Nanobody substitutions against a SpoIIAA-like protein

A methionine lies among leucines and an isoleucine on a mostly helical face of the SpoIIAA-like protein from Mariprofundus, with acidic side chains nearby. This face is the target site for a nanobody binder. All structures and outcomes here are computed, and none has been checked by experiment.

Target sequence: MPHSIVWEPEGIFRAFSGIVSGEEILESNLVLYDDVRFESARYIINNFTEISGHAIEPDHLSAFASTDEMISQLKHEFKIALIVPQDAYVGLARRLCAITNNKLFEYRIFNTVDDARKWVKISSE

Starting nanobody: EVQLVESGGGLVQTGDSLRLSCAASGSTSSPRISAWFRQAPGKQRELVARVMRSGNTAYADFAKVRFTISRDTAKQTVYLQMSSLRPEDTAVYYCAVLGLLDLYWGQGTQVTVSS

Residues are numbered sequentially along each chain, with no antibody numbering scheme. Every substitution is in the binder, and each design is made from the running best and compared with it. CDR1, CDR2 and CDR3 are the binder's variable loops.

What does p.Ile33His do in CDR1, where the isoleucine rests against target Leu30 and Met70?

Prediction: It is expected to hurt badly. The histidine hydrogen-bonds to the backbone of target Leu30 and touches Leu30 and Asp34, but loses Met70. A polar ring probably suits this nonpolar patch poorly.

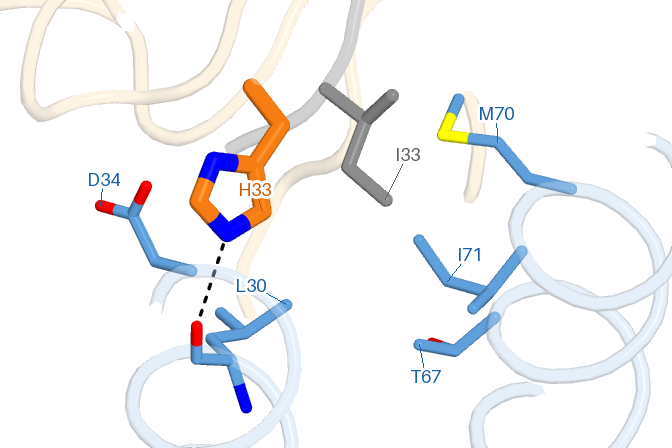
The p.Ile33His substitution near target Leu30, Asp34 and Met70, with the old side chain gray, the new one orange and target residues blue. Throughout, dashed lines are the polar contacts of just the one model drawn; the text goes by what most predictions agree on, which may be fewer bonds.

Ser54 in CDR2 hydrogen-bonds to target Asp34. How does p.Ser54Asn fare?

Prediction: It is computed to be unfavorable. Asparagine keeps that bond, but binder Asn56 loses its bond to the Asp34 backbone, and binder Met52 leaves target Tyr33 and Ile71. The larger side chain may displace its neighbors.

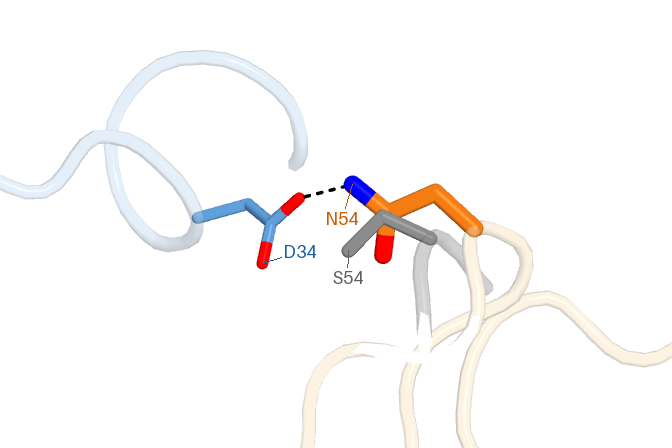
The p.Ser54Asn substitution beside target Asp34.

Leu98 in CDR3 leans on target Thr67. What follows from p.Leu98Phe?

Prediction: The substitution is predicted to stabilize the complex, and this design becomes the running best. The ring contacts target Ser66 and Met70 as well as Thr67, probably covering helix surface beyond leucine's reach.

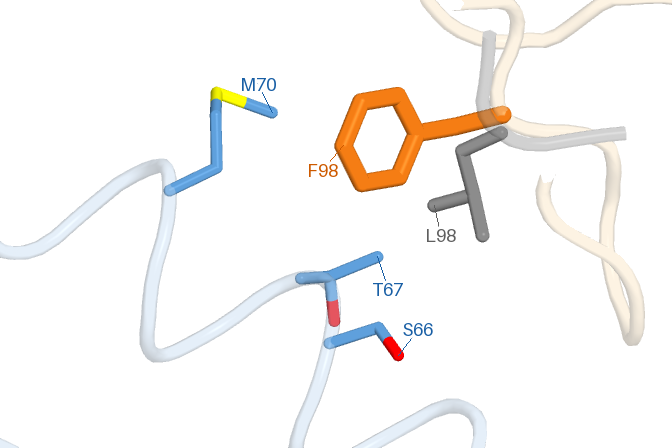
The p.Leu98Phe substitution with target Ser66, Thr67 and Met70.

What happens when p.Asn56His, p.Phe98Val and p.Leu101Asp are combined? Asn56 hydrogen-bonds to target Asp34, Phe98 covers Ser66, Thr67 and Met70, and Leu101 in CDR3 touches His60.

Prediction: Together they are predicted to be very harmful. His56 bonds to target Glu39 instead of Asp34, Val98 retains only Met70, and Asp101 sits near the like-charged Glu23. Lost packing and repulsion could both contribute.

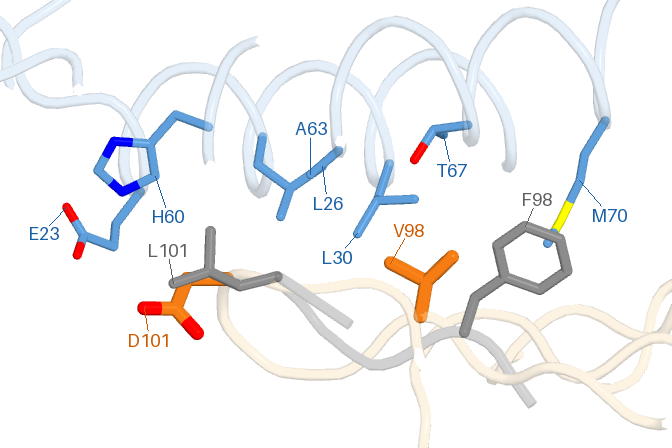
The p.Phe98Val and p.Leu101Asp substitutions with target Glu23, His60, Thr67 and Met70.

How does a design with p.Ile33Leu, p.Phe98Gly and p.Leu100Phe compare? Ile33 meets target Leu30 and Met70, Phe98 spans Ser66, Thr67 and Met70, and Leu100 in CDR3 lies against Glu23, Leu26 and Glu27.

Prediction: The set is predicted to destabilize the complex severely. No reliable binding arrangement emerges, so new contacts cannot be read. Glycine removes the ring at 98, but the other substitutions may matter as much.

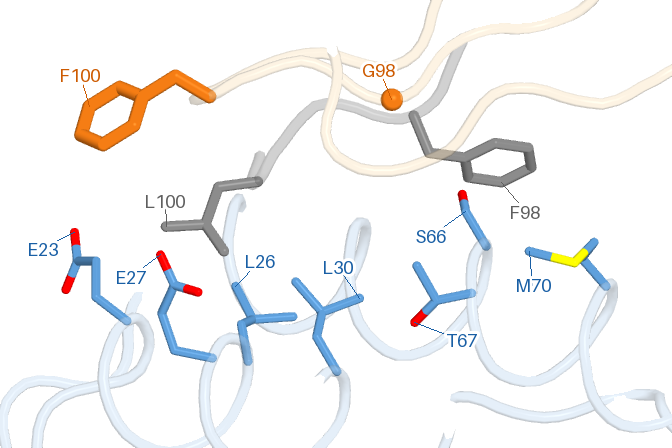
The p.Leu100Phe and p.Phe98Gly substitutions, overlaid on the earlier pose, with target Leu26, Glu27, Thr67 and Met70.

Leu100 contacts target Glu23, Leu26 and Glu27, Leu101 touches His60, and Leu103 grazes Ser66. What do p.Leu100Ala, p.Leu101Glu and p.Leu103Ile do to CDR3?

Prediction: They are computed to be strongly unfavorable. Ile103 settles against target Ser66, but Ala100 hardly reaches Leu26. Glu101 hydrogen-bonds to His60 while approaching the target's acidic Glu23 and Asp59. Repulsion and lost nonpolar contact plausibly outweigh the gains.

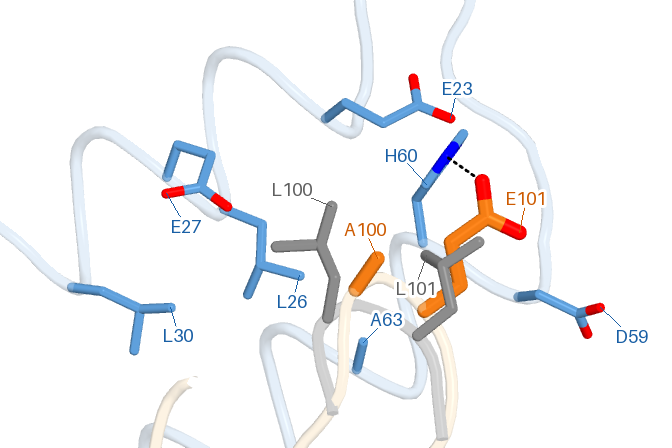
The p.Leu101Glu and p.Leu100Ala substitutions with target Glu23, Leu26, Asp59 and His60.

Arg32 in CDR1 forms a salt bridge with target Glu27 and rests on Leu30. What is the effect of p.Arg32Tyr?

Prediction: It is predicted to be harmless but no gain, so the running best stands. Tyrosine keeps Leu30 and gives up the salt bridge, while binder Ile33 and Met52 reach target Ile71. The charge pair seems dispensable, or the added packing offsets it.

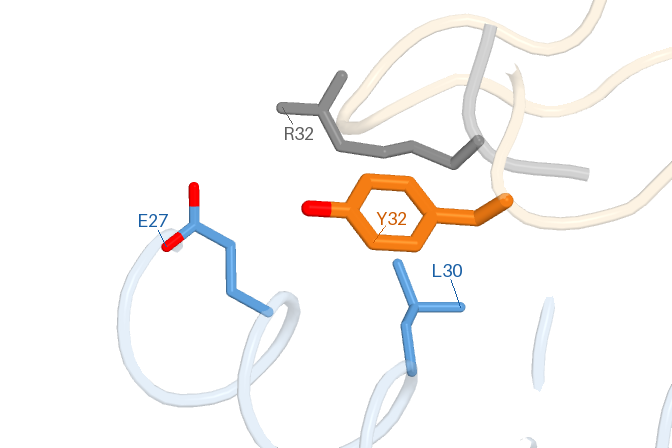
The p.Arg32Tyr substitution with target Glu27 and Leu30.

What comes of p.Ile33Asn with p.Leu100Ser, given that Ile33 touches target Leu30 and Met70, and Leu100 touches Glu23, Leu26 and Glu27?

Prediction: The pair is expected to hurt greatly, and the binder has no dependable placement. Both substitutions trade hydrocarbon for polar groups, which probably cover the target's leucines poorly, though their shares cannot be separated.

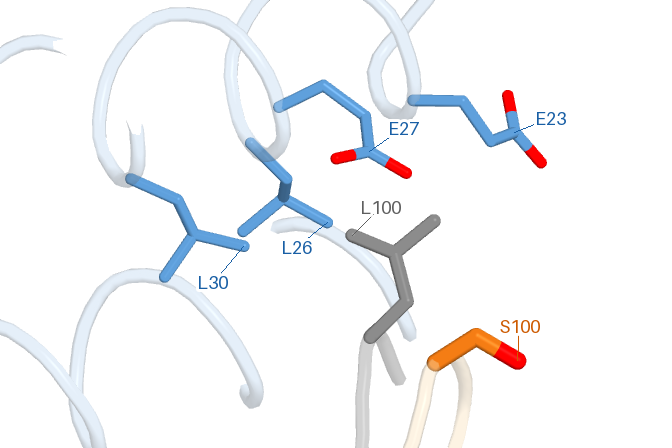
The p.Leu100Ser substitution, overlaid on the earlier pose, with target Glu23, Leu26, Glu27 and Leu30.

How does p.Ser54Asp fare, replacing the serine that hydrogen-bonds to target Asp34?

Prediction: A large destabilization is predicted, with no trustworthy model of the complex. Aspartate would face another negative charge and cannot donate a hydrogen bond as serine does, which may explain why it fares worse than asparagine.

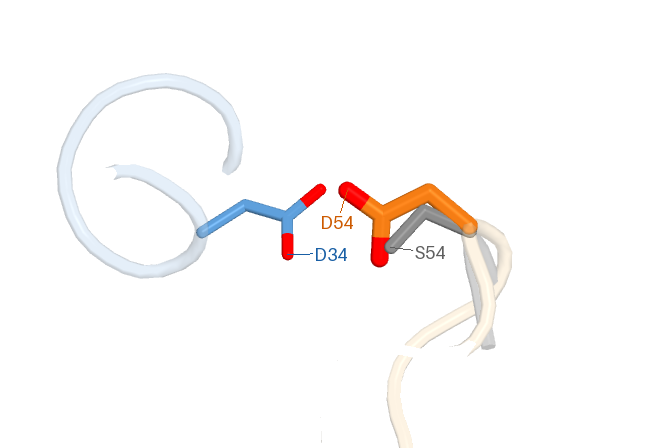
The p.Ser54Asp substitution, overlaid on the earlier pose, beside target Asp34.

In CDR2, Arg50 brushes target Tyr33, Met70, Ile71 and Leu74, while Ser54 and Asn56 hydrogen-bond to Asp34. What do p.Arg50Asn, p.Ser54Leu and p.Asn56Ser bring?

Prediction: This design is computed to be much less favorable. Asn50 makes only faint contact. Leu54 and Ser56 touch target Asp34 but bond to it only through their backbones, and binder Leu47 loses its bond to target Gln73. Losing side-chain bonds to Asp34 is one likely cost.

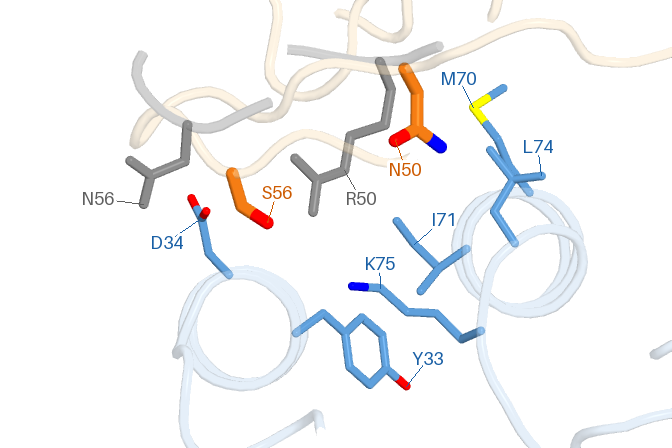
The p.Asn56Ser and p.Arg50Asn substitutions with target Asp34, Met70, Ile71 and Leu74.

Leu101 sits against target His60. Does p.Leu101Phe change the picture?

Prediction: It is expected to make little difference and is not kept. The ring lies on target Glu23 and Leu26 instead, apparently exchanging one contact surface for another of similar value.

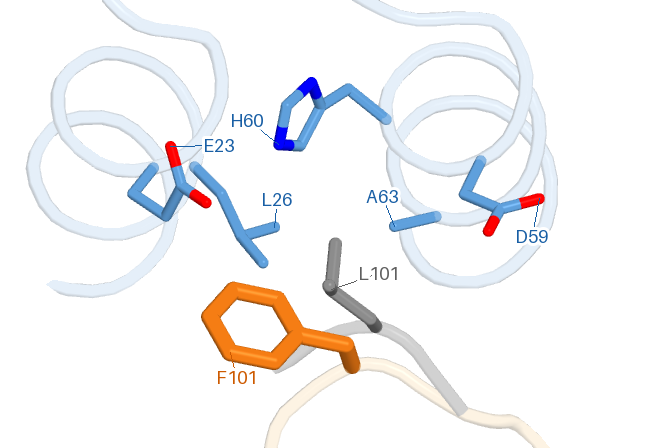
The p.Leu101Phe substitution with target Glu23, Leu26 and His60.

What results from p.Asn56Gly, p.Ala58Leu and p.Leu100Val? Asn56 bonds to target Asp34, Ala58 in CDR2 skims Leu74, and Leu100 meets Glu23, Leu26 and Glu27.

Prediction: The combination is predicted to be highly harmful, leaving the binder's position uncertain. Glycine lacks a bonding side chain and valine has less reach than leucine, but no single cause is isolated.

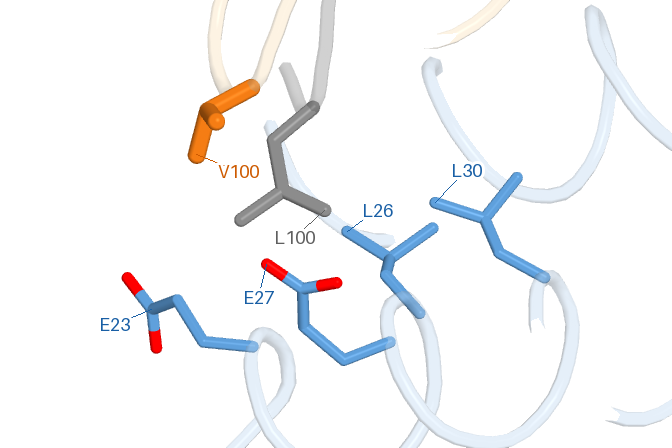
The p.Leu100Val substitution, overlaid on the earlier pose, with target Glu23, Leu26, Glu27 and Leu30.

What results from p.Asn56Arg, p.Tyr59Phe and p.Phe98Arg? Asn56 bonds to target Asp34, Tyr59 in CDR2 skims Leu74, and Phe98 covers Ser66, Thr67 and Met70.

Prediction: The combination is expected to help, and all three substitutions enter the running best. Arg56 forms salt bridges with target Asp34 and Glu39 and bonds to the backbone of Tyr33 and Asp34. Arg98 lies along Ala63, Thr67 and Met70 and hydrogen-bonds to Ser66 and Thr67. Phe59 remains peripheral. Long, positive side chains plausibly suit this acidic, partly polar surface, though neither arginine can be credited alone.

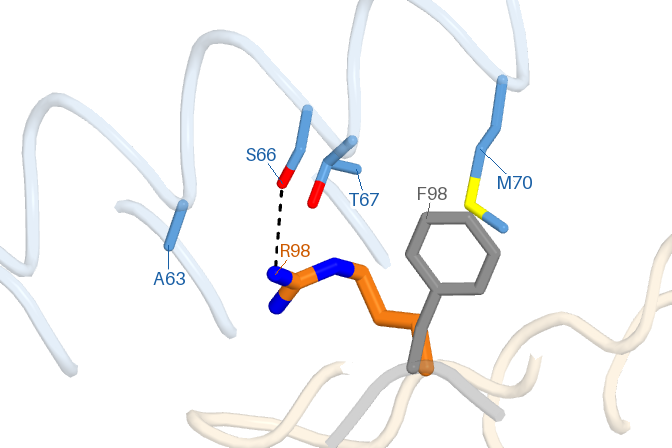
The p.Phe98Arg substitution with target Ala63, Ser66, Thr67 and Met70.

Arg32 pairs with target Glu27 and touches Leu30, and Ala58 now rests on Leu74. How does p.Arg32Tyr fare alongside p.Ala58Gln?

Prediction: The pair is computed to be favorable and is carried into the running best. Tyr32 hydrogen-bonds to target Glu27 and lies against Glu27 and Leu30, while Gln58 only brushes Glu39 and Leu74. Because tyrosine alone was neutral earlier, the gain may depend on Gln58 or on the substitutions adopted since.

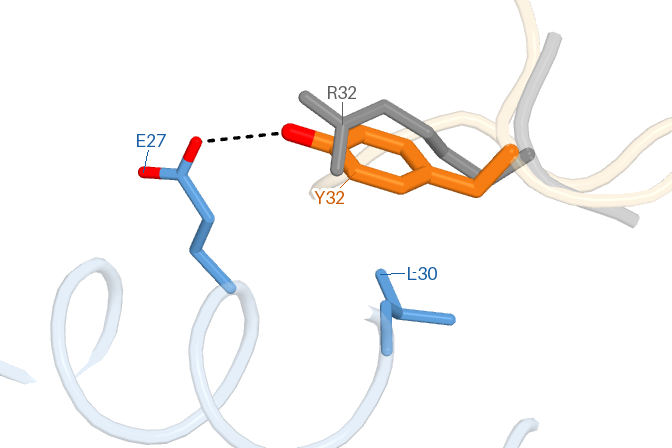
The p.Arg32Tyr substitution with target Glu27 and Leu30.

Arg50 now bonds to the backbone of target Met70 and Ile71 and touches Ile71 and Leu74. Ala96 in CDR3 grazes Met70, and Arg98 bonds to Ser66 and Thr67. What do p.Arg50Glu, p.Ala96Met and p.Arg98Pro do?

Prediction: They are predicted to destabilize the complex greatly, and no credible pose is found. Glutamate and proline cannot donate the arginines' hydrogen bonds, and methionine may crowd the interface. Any of these could be responsible.

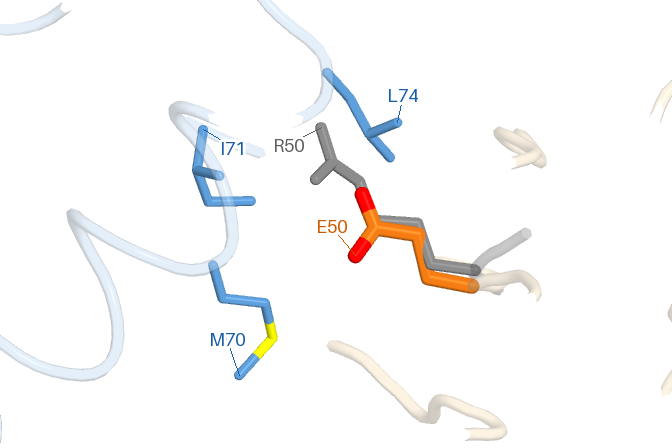
The p.Arg50Glu substitution with target Met70, Ile71 and Leu74.

How do p.Tyr32Leu, p.Arg50Ala and p.Ser54Thr compare? Tyr32 engages target Glu27 and Leu30, Arg50 engages Met70, Ile71 and Leu74, and Ser54 bonds to Asp34 through both side chain and backbone.

Prediction: They are expected to hurt substantially. Leu32 keeps only target Leu30, and Ala50 has no consistent partner. Thr54 still bonds to Asp34, though no longer through its backbone. The loss of hydrogen bonds across both loops is a likely explanation.

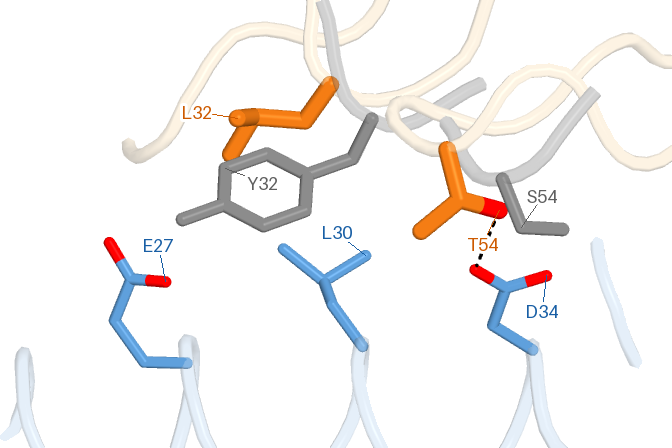
The p.Tyr32Leu and p.Ser54Thr substitutions with target Glu27, Leu30 and Asp34.

Arg53 in CDR2 makes slight contact with target Asp34. What does p.Arg53Tyr do?

Prediction: It is computed to be neutral, leaving the running best in place. Tyrosine is just as marginal to Asp34, suggesting that this position now contributes little.

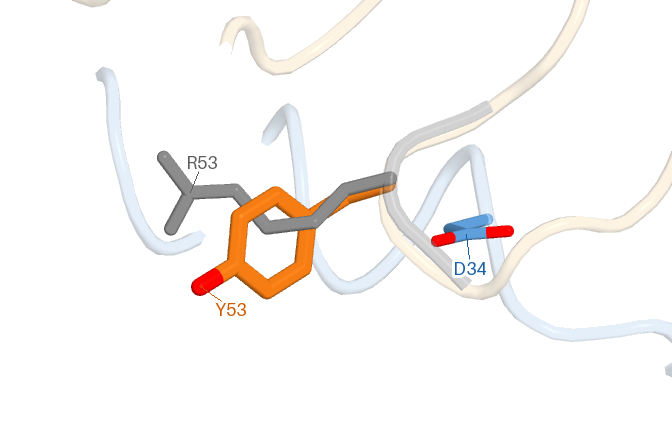
The p.Arg53Tyr substitution near target Asp34.

What about p.Phe59Met, where the phenylalanine only skims target Leu74?

Prediction: The substitution is predicted to be harmless, without benefit, and is not adopted. Methionine also skims Leu74, probably too lightly for its shape to matter.

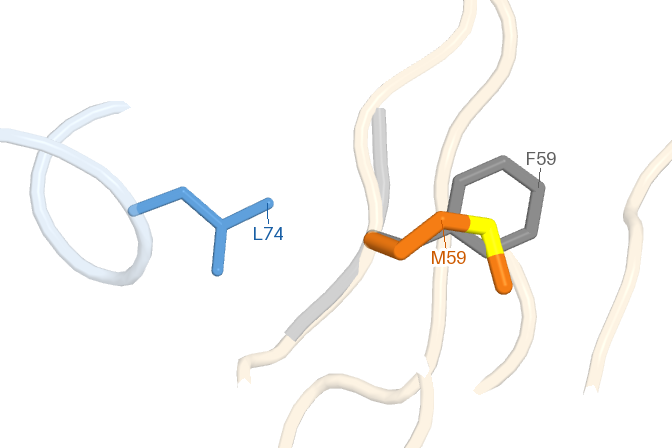
The p.Phe59Met substitution near target Leu74.

Gln58 lightly touches target Glu39 and Leu74. What is the effect of p.Gln58Glu?

Prediction: It is expected neither to help nor to hurt, and Gln58 stays. The glutamate comes near the like-charged target Glu39, yet no penalty shows. Perhaps its place at the rim, or the nearby binder Arg56, softens the repulsion.

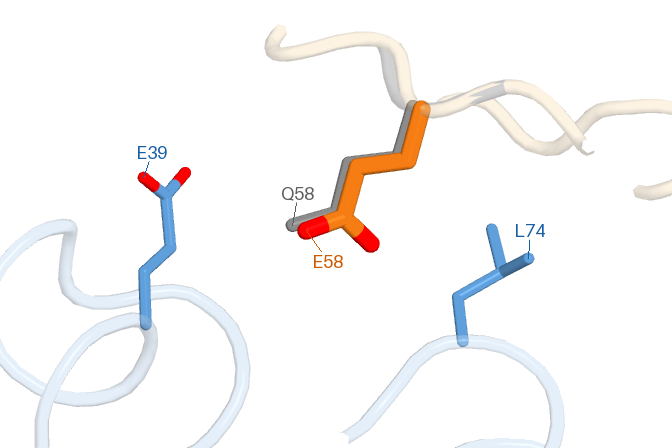
The p.Gln58Glu substitution with target Glu39 and Leu74.

The best design overall carries p.Arg32Tyr, p.Asn56Arg, p.Ala58Gln, p.Tyr59Phe and p.Leu98Arg, the last reached by way of phenylalanine. Its modelled interface is confident, and it is computed to be far more favorable than the starting design.

Its sequence: EVQLVESGGGLVQTGDSLRLSCAASGSTSSPYISAWFRQAPGKQRELVARVMRSGRTQFADFAKVRFTISRDTAKQTVYLQMSSLRPEDTAVYYCAVRGLLDLYWGQGTQVTVSS

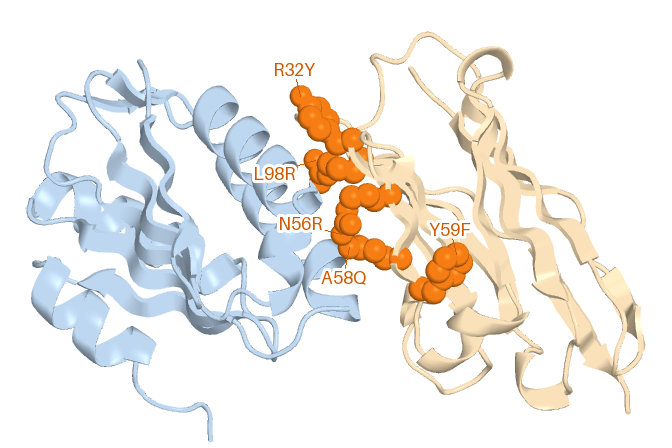
The whole final complex, with the target pale blue, the binder pale orange and side chains that differ from the start as orange spheres.

The predictions favor a nonpolar center on this target. Binder Ile33 covers target Leu30, Met70 and Ile71, supported by Phe37, Leu47 and Leu103 around target Met70, Gln73 and Leu74. Binder Leu100 lies over target Leu26. Every design replacing Ile33 or Leu100 fares much worse, although Leu100 is never changed alone.

Around that center, the predictions favor hydrogen-bond donors. Target Asp34 suits a small serine at binder position 54, and Asp34 and Glu39 together accommodate arginine at 56. Binder Arg50 reaches the backbone of target Met70 and Ile71, and Tyr32 bonds to target Glu27. Position 98 does best with a large side chain, phenylalanine or arginine, that reaches target Ser66 and Thr67. Positions 53, 58 and 59 tolerate the single substitutions tried, and 101 accepts leucine or phenylalanine.

The predictions disfavor polar residues at 33 and larger or acidic ones at 54. On the weaker evidence of combined substitutions, they also argue against shrinking 50, 98 or 100, and against an acid at 101, beside target Glu23.